Side-chain replacements in a minibinder against a PD(D/E)XK endonuclease domain protein

The target is a PD(D/E)XK endonuclease domain-containing protein from Bacteroidales.

Target sequence: MDKFDELELNGRKLLESFLIQVGATNLHPTEDKFAPVDYYFTYNDKKVVAEIKVRDIKYEGYDTHLMEVSKYKSLVKDKKDSQSDTAYYINFFTDGTKVNAYWYSTNTVRNFGTIDYKYCPTTTAADNGNYYKKVIMIPSNKAQRFTLVNGEWSKSINNDYL

Starting minibinder: MLSEEEIEELIELGRKILKNKNVFKEMSKSERKKFAKGLRMVFSYYVFYGDDDEEEEGEEVEDFLYFLLEQFGYSEIEN

Structure prediction before any mutation:
Amino acid sequence: MDKFDELELNGRKLLESFLIQVGATNLHPTEDKFAPVDYYFTYNDKKVVAEIKVRDIKYEGYDTHLMEVSKYKSLVKDKKDSQSDTAYYINFFTDGTKVNAYWYSTNTVRNFGTIDYKYCPTTTAADNGNYYKKVIMIPSNKAQRFTLVNGEWSKSINNDYL
Amino acid sequence: MLSEEEIEELIELGRKILKNKNVFKEMSKSERKKFAKGLRMVFSYYVFYGDDDEEEEGEEVEDFLYFLLEQFGYSEIEN
Repeated sequence: MDKFDELELNGRKLLESFLIQVGATNLHPTEDKFAPVDYYFTYNDKKVVAEIKVRDIKYEGYDTHLMEVSKYKSLVKDKKDSQSDTAYYINFFTDGTKVNAYWYSTNTVRNFGTIDYKYCPTTTAADNGNYYKKVIMIPSNKAQRFTLVNGEWSKSINNDYL
Repeated sequence: MLSEEEIEELIELGRKILKNKNVFKEMSKSERKKFAKGLRMVFSYYVFYGDDDEEEEGEEVEDFLYFLLEQFGYSEIEN
């Protein structure tokens, strides 16, 4: 059994494994379904709040990664309410064995994000609302990037000036 | 960034268009693009920098963008 079979592909557990490796403290995953954010922690004496999204690895290669405007507002509000120094939106891209992480601070989202509408049909639709959702398009080359290989996180090349 | 006067002009034009969508149809292609860009800039400002006192203005600008999307299609509001 490889190490990935022992890890839940739960975003909070993925983040926890990263935080343990880098020596973060005061690790507080939220368990409430309705919690506004997913995780609180301390790193280098800075309080951090995080929102997590786990996605299929096929979506990693786009020039932008998506954040709902409502999630951005909730994250910024919670950063203020919790008196955190930093807030991150984290995407984990996985195929079940490989995991690539993209970290976007709320400052990065604000400075580089572009608001757009994305068509979001639903397959569960008792809801006829095939709606354009308000999203922030975040340039993926602005992320701090990490990869999980054999249970160990390492920094990816973050800045691809092509 | 748009001045207060430019923002007021955008809002007033949006209100005219809501009352009579021919106002938009009769605008040149350049004027329609400039209007949509202005709306996107103001809405982005309210999302990223707006406070509680500006929430109603942000909602009104969002309503104009959604009206353009529904009445004239995504191409009229795309970046």

All structures and binding outcomes here are computed predictions, with no measurements behind them.

The first variant, F48R+L69R, has far lower predicted affinity than the starting design, which remains the reference, the best design so far. In the reference, Phe48 on binder helix 3 sits among target Tyr72, Val109, Arg110, Ile115 and Ile136, while Leu69 on helix 4 meets target Tyr117 and Tyr132. Charged arginines probably suit these largely nonpolar contacts poorly, though their separate effects are unknown.

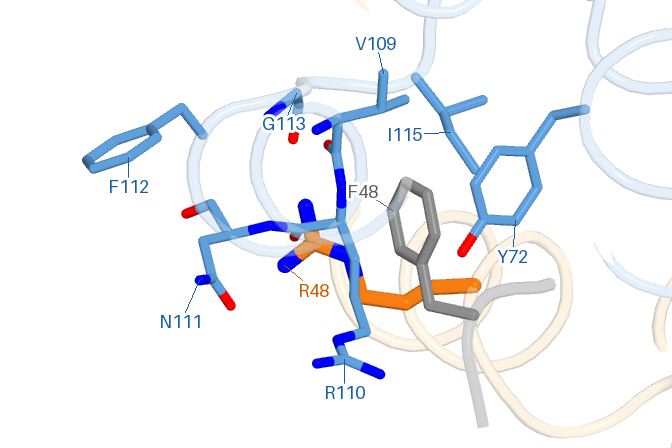
F48R laid onto the reference pose, with the old side chain gray, the new one orange and target residues, including Tyr72, Val109, Arg110 and Ile115, blue. Here and below, any dashes link polar atoms that lie close in one sampled model; the text counts only contacts that most of the models share.

After I7V+V23I, the binder is predicted to hold the target more loosely than the reference does. Neither Ile7 on binder helix 1 nor Val23 on helix 2 touches the target consistently, and the variant cannot be placed reliably, so the contacts do not explain the loss.

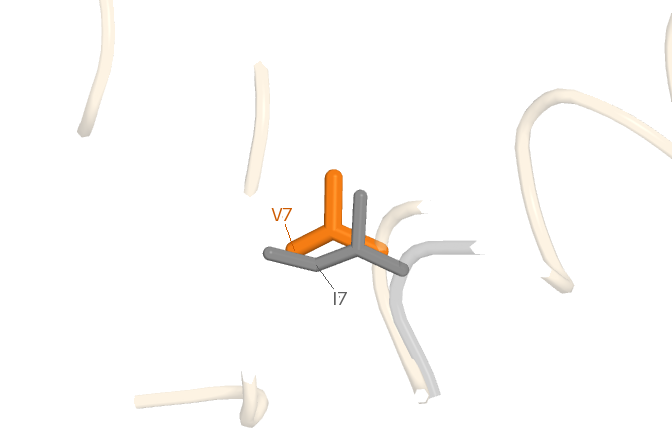
I7V, with no target residue near enough to be drawn.

As for V23I+Y66K, this binder is also expected to bind more loosely. Tyr66 on binder helix 4 rests against target Tyr117, and a flexible, charged lysine may be a poor substitute for its ring. However, V23I was also in the previous variant and could share the blame.

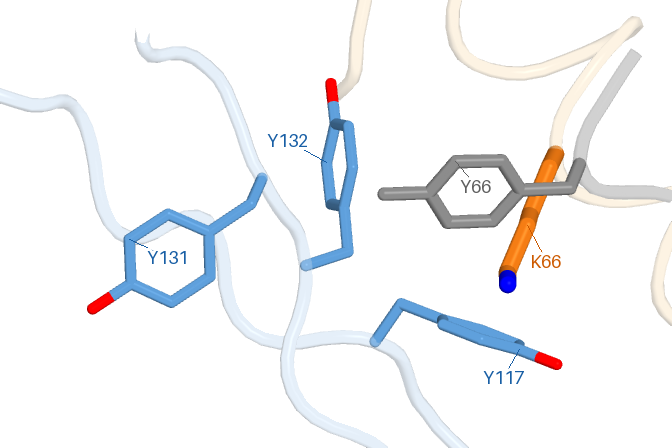
Y66K beside target Tyr117, Tyr131 and Tyr132.

With E62Q, the modelled binder appears to bind much less tightly. Glu62 on binder helix 4 lies against target Lys134 and forms a salt bridge with it. Glutamine has nearly the same shape but is neutral, which suggests that the negative charge is what matters here.

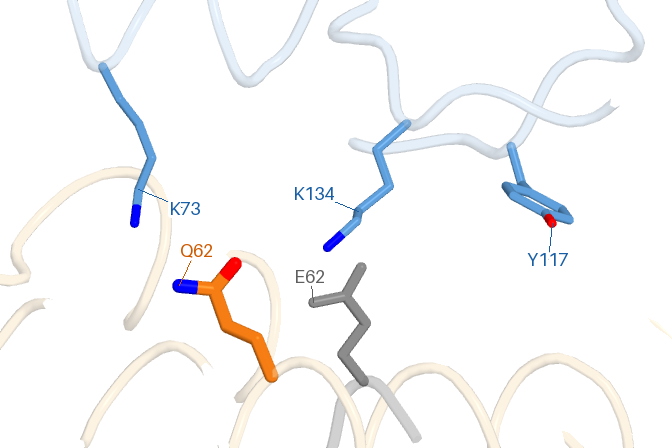
E62Q with target Lys73, Tyr117 and Lys134.

Owing to Y74M+I77E, the predicted complex weakens, and the starting design is still the reference. On binder helix 5, Tyr74 hydrogen-bonds to target Asp116 and leans on target Tyr132, while Ile77 touches target Tyr117. Methionine lacks the hydroxyl for that hydrogen bond, and glutamate puts charge at a nonpolar contact. Either could be responsible.

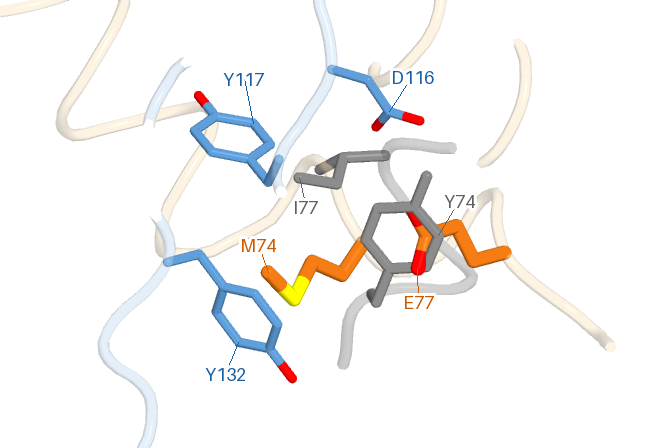
Y74M+I77E near target Asp116, Tyr117 and Tyr132.

Provided L65I is present, the binder's hold is predicted to tighten greatly. Leu65 on binder helix 4 only grazes target Tyr117, whereas Ile65 settles against it. The two side chains are the same size, but isoleucine branches closer to the backbone, which seems to fit the ring better. This variant becomes the reference.

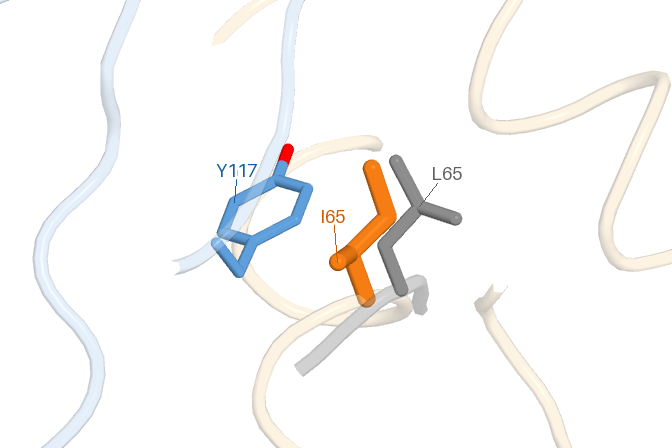
L65I beside target Tyr117.

Variant Y49E shows a large drop in predicted affinity relative to the new reference. Tyr49 on binder helix 3 lies along target Arg110. Glutamate might seem a natural partner for arginine, yet no dependable bound arrangement emerges. The broad ring probably offers arginine a packing surface that a small carboxylate cannot.

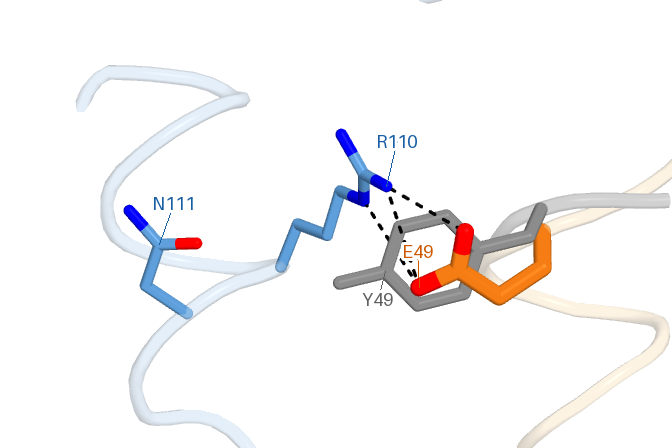
Y49E with target Arg110 and Asn111.

After L69F, the binder is expected to hold on far more loosely than the reference does. Binder Leu69 fits against target Tyr117 and Tyr132. Phenylalanine is also hydrophobic, but it is larger and more rigid, so the likely problem is its fit against the tyrosines.

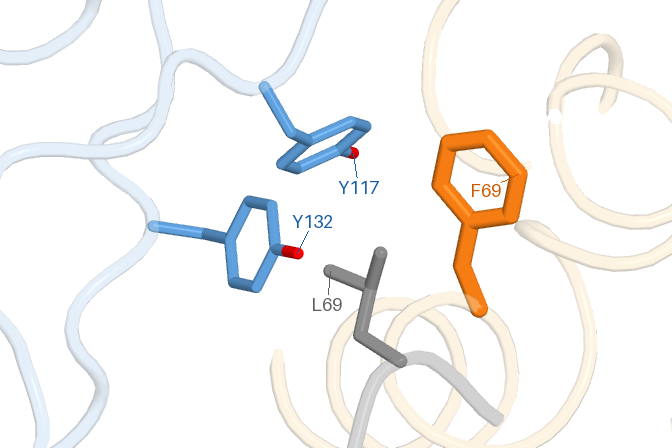
L69F laid onto the reference pose, with target Tyr117 and Tyr132.

In the case of F48G, predicted binding is much looser. Glycine removes the entire ring that binder Phe48 sets among target Tyr72, Val109, Ile115 and their neighbours. That presumably leaves the hydrophobic patch uncovered, and glycine's flexibility may also unsettle binder helix 3.

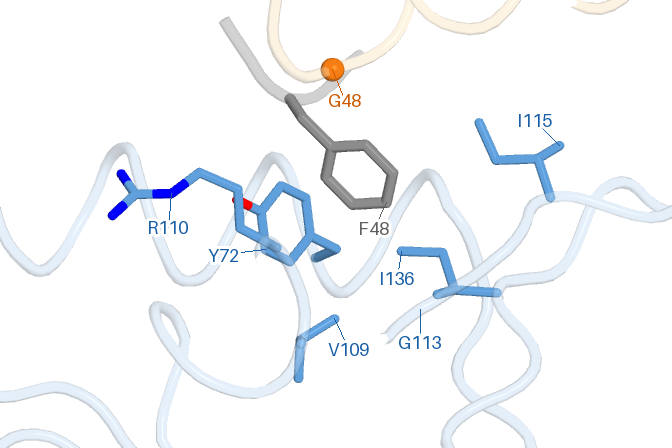
F48G laid onto the reference pose, near target Tyr72, Val109, Arg110, Ile115 and Ile136.

With F43R, the binder appears to bind far less tightly in the prediction. Phe43 on binder helix 3 contacts target Ile115 and Lys134. The variant has no trustworthy bound structure, but arginine would bring a positive charge close to that lysine, making repulsion a plausible cause.

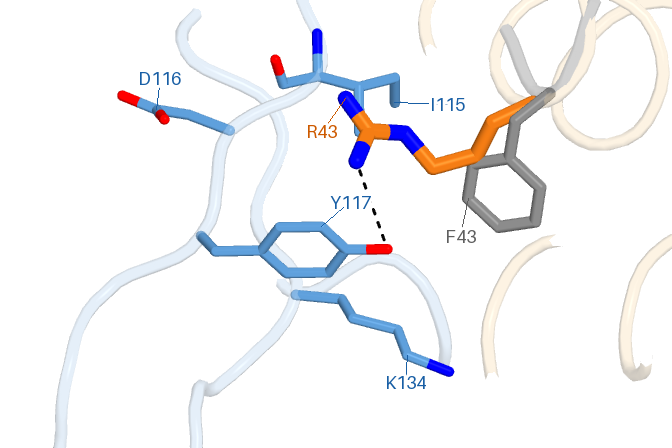
F43R with target Ile115, Asp116, Tyr117 and Lys134.

Owing to I77R, the computed complex weakens sharply. Binder Ile77 offers target Tyr117 a compact nonpolar surface, which arginine exchanges for a long, charged chain. The earlier loss with glutamate here also fits a dislike of charge, although that variant carried a second replacement.

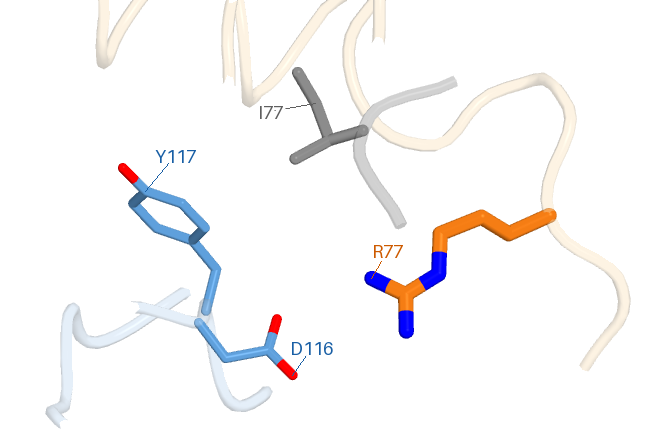
I77R laid onto the reference pose, beside target Asp116 and Tyr117.

Once I65V is present, the binder's hold is expected to loosen greatly. Valine keeps the branching of binder Ile65 but is a carbon shorter, and may no longer reach target Tyr117. Together with the leucine result, this suggests that both shape and reach count. The design with L65I alone remains the reference.

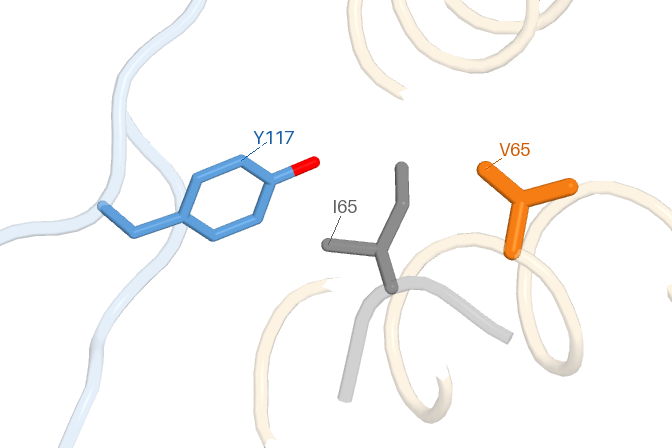
I65V laid onto the reference pose, next to target Tyr117.

Variant F43D has higher predicted affinity than the reference. Binder Phe43 rested on target Ile115 and Lys134, whereas Asp43 forms a salt bridge with Lys134 and a hydrogen bond to target Tyr117. Binder Phe48 also gains a contact with target Gly113. Given the loss with arginine, position 43 seems to reward a charge complementary to the lysine. F43D joins L65I in the reference.

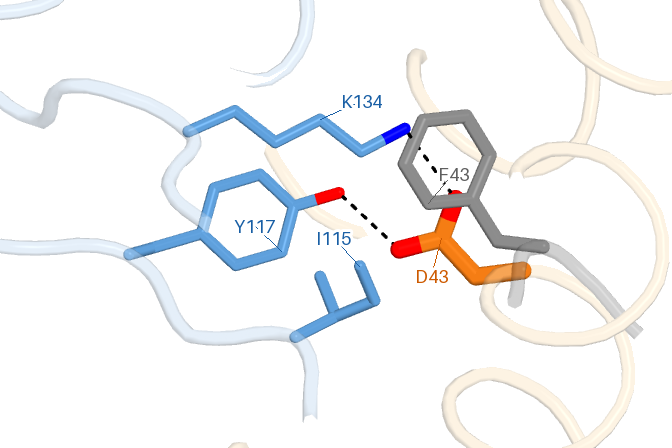
F43D with target Ile115, Tyr117 and Lys134.

After V47I+F48Y, the modelled binder holds on more loosely than the reference does. On binder helix 3, Ile47 keeps valine's contacts with target Val69 and Ile115 and adds Tyr72. Binder Tyr48 hydrogen-bonds to the backbone of target Gly113 but loses phenylalanine's contacts with Val109 and Ile136. The new bond may not repay the lost nonpolar packing, though the replacements were not tested separately. Neither is kept.

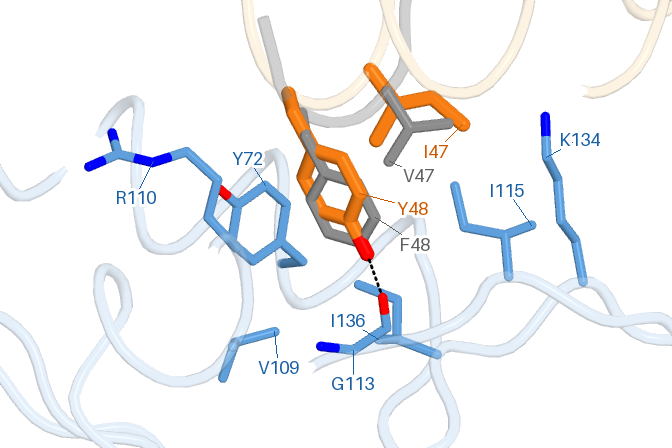
V47I+F48Y among target residues including Tyr72, Val109, Gly113, Ile115 and Ile136.

As for E57K+E78M, this binder is predicted to bind more tightly. Position 57 on binder helix 4 makes no lasting target contact as either glutamate or lysine. On helix 5, Glu78 had none either, but Met78 reaches target Tyr117. Methionine against an aromatic ring is a plausible source of the gain, but no variant separates it from E57K. Both are carried into the reference.

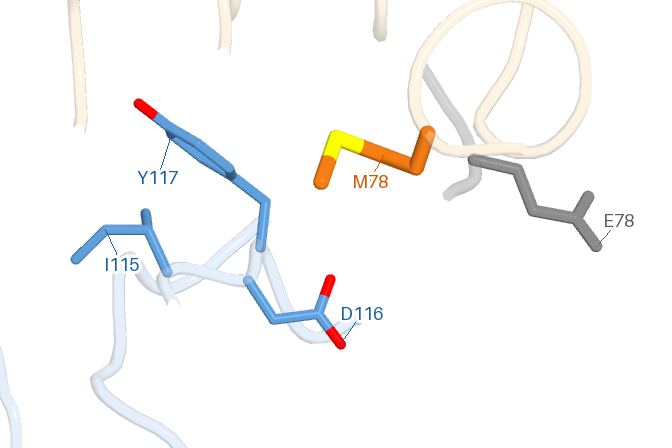
E78M near target Ile115, Asp116 and Tyr117.

With F48E, the binder's computed grip is much weaker. Of the target residues that surrounded binder Phe48, Glu48 touches only Arg110. Binder Tyr49 also loses its packing against target Arg110, as does binder Tyr74 against target Asp116. A carboxylate seems unable to occupy the hydrophobic patch, and the wider losses suggest that the ring helps seat the rest of the interface.

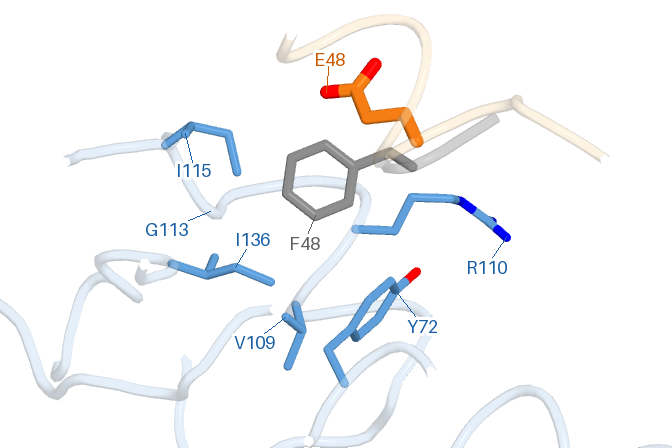
F48E with target Tyr72, Val109, Arg110, Gly113, Ile115 and Ile136.

Owing to L69A, the predicted complex weakens greatly, and the reference stands. Binder Leu69 reached target Tyr117 and Tyr132, but Ala69 keeps no consistent contact, and binder Tyr74 again loses its packing against target Asp116. Alanine is probably too small for a site where phenylalanine seemed too bulky.

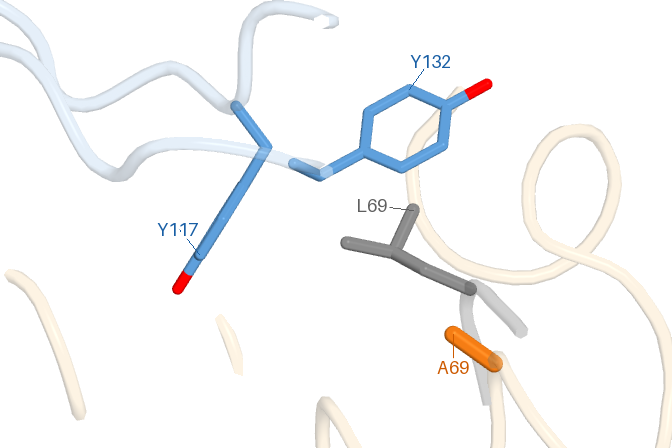
L69A beside target Tyr117 and Tyr132.

The best design overall carries F43D+E57K+L65I+E78M. Its interface is modelled with confidence, and it is predicted to bind far more tightly than the starting design.

Final sequence: MLSEEEIEELIELGRKILKNKNVFKEMSKSERKKFAKGLRMVDSYYVFYGDDDEEEKGEEVEDFIYFLLEQFGYSEIMN

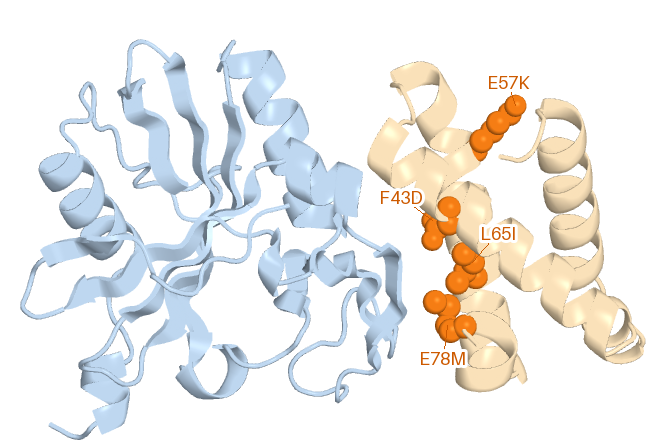
The whole final complex, with the target pale blue, the binder pale orange and the side chains that differ from the start shown as orange spheres.

Against this target, the predictions favor phenylalanine at binder position 48, covering the hydrophobic patch of target Tyr72, Val109, Ile115 and Ile136. Beside it, binder Val47 supplies a small nonpolar contact and Tyr49 a ring against target Arg110. Near target Lys134 they favor negative charge, with binder Asp43 and Glu62 both forming salt bridges.

Around target Tyr117 and Tyr132, the predictions favor closely fitted hydrophobic side chains, especially isoleucine at binder position 65 and leucine at 69. Binder Tyr66 and Tyr74 add packing and hydrogen bonds, to the target's Tyr132 backbone and Asp116 respectively, and Met78 adds contact with Tyr117, though these positions were changed only in paired replacements.

The predictions argue against removing or charging the rings at binder positions 48 and 49, placing positive charge at 43, neutralizing 62, shortening 65 and resizing 69. They also disfavor charge at 77, even though Ile77 is not among the final design's steady contacts.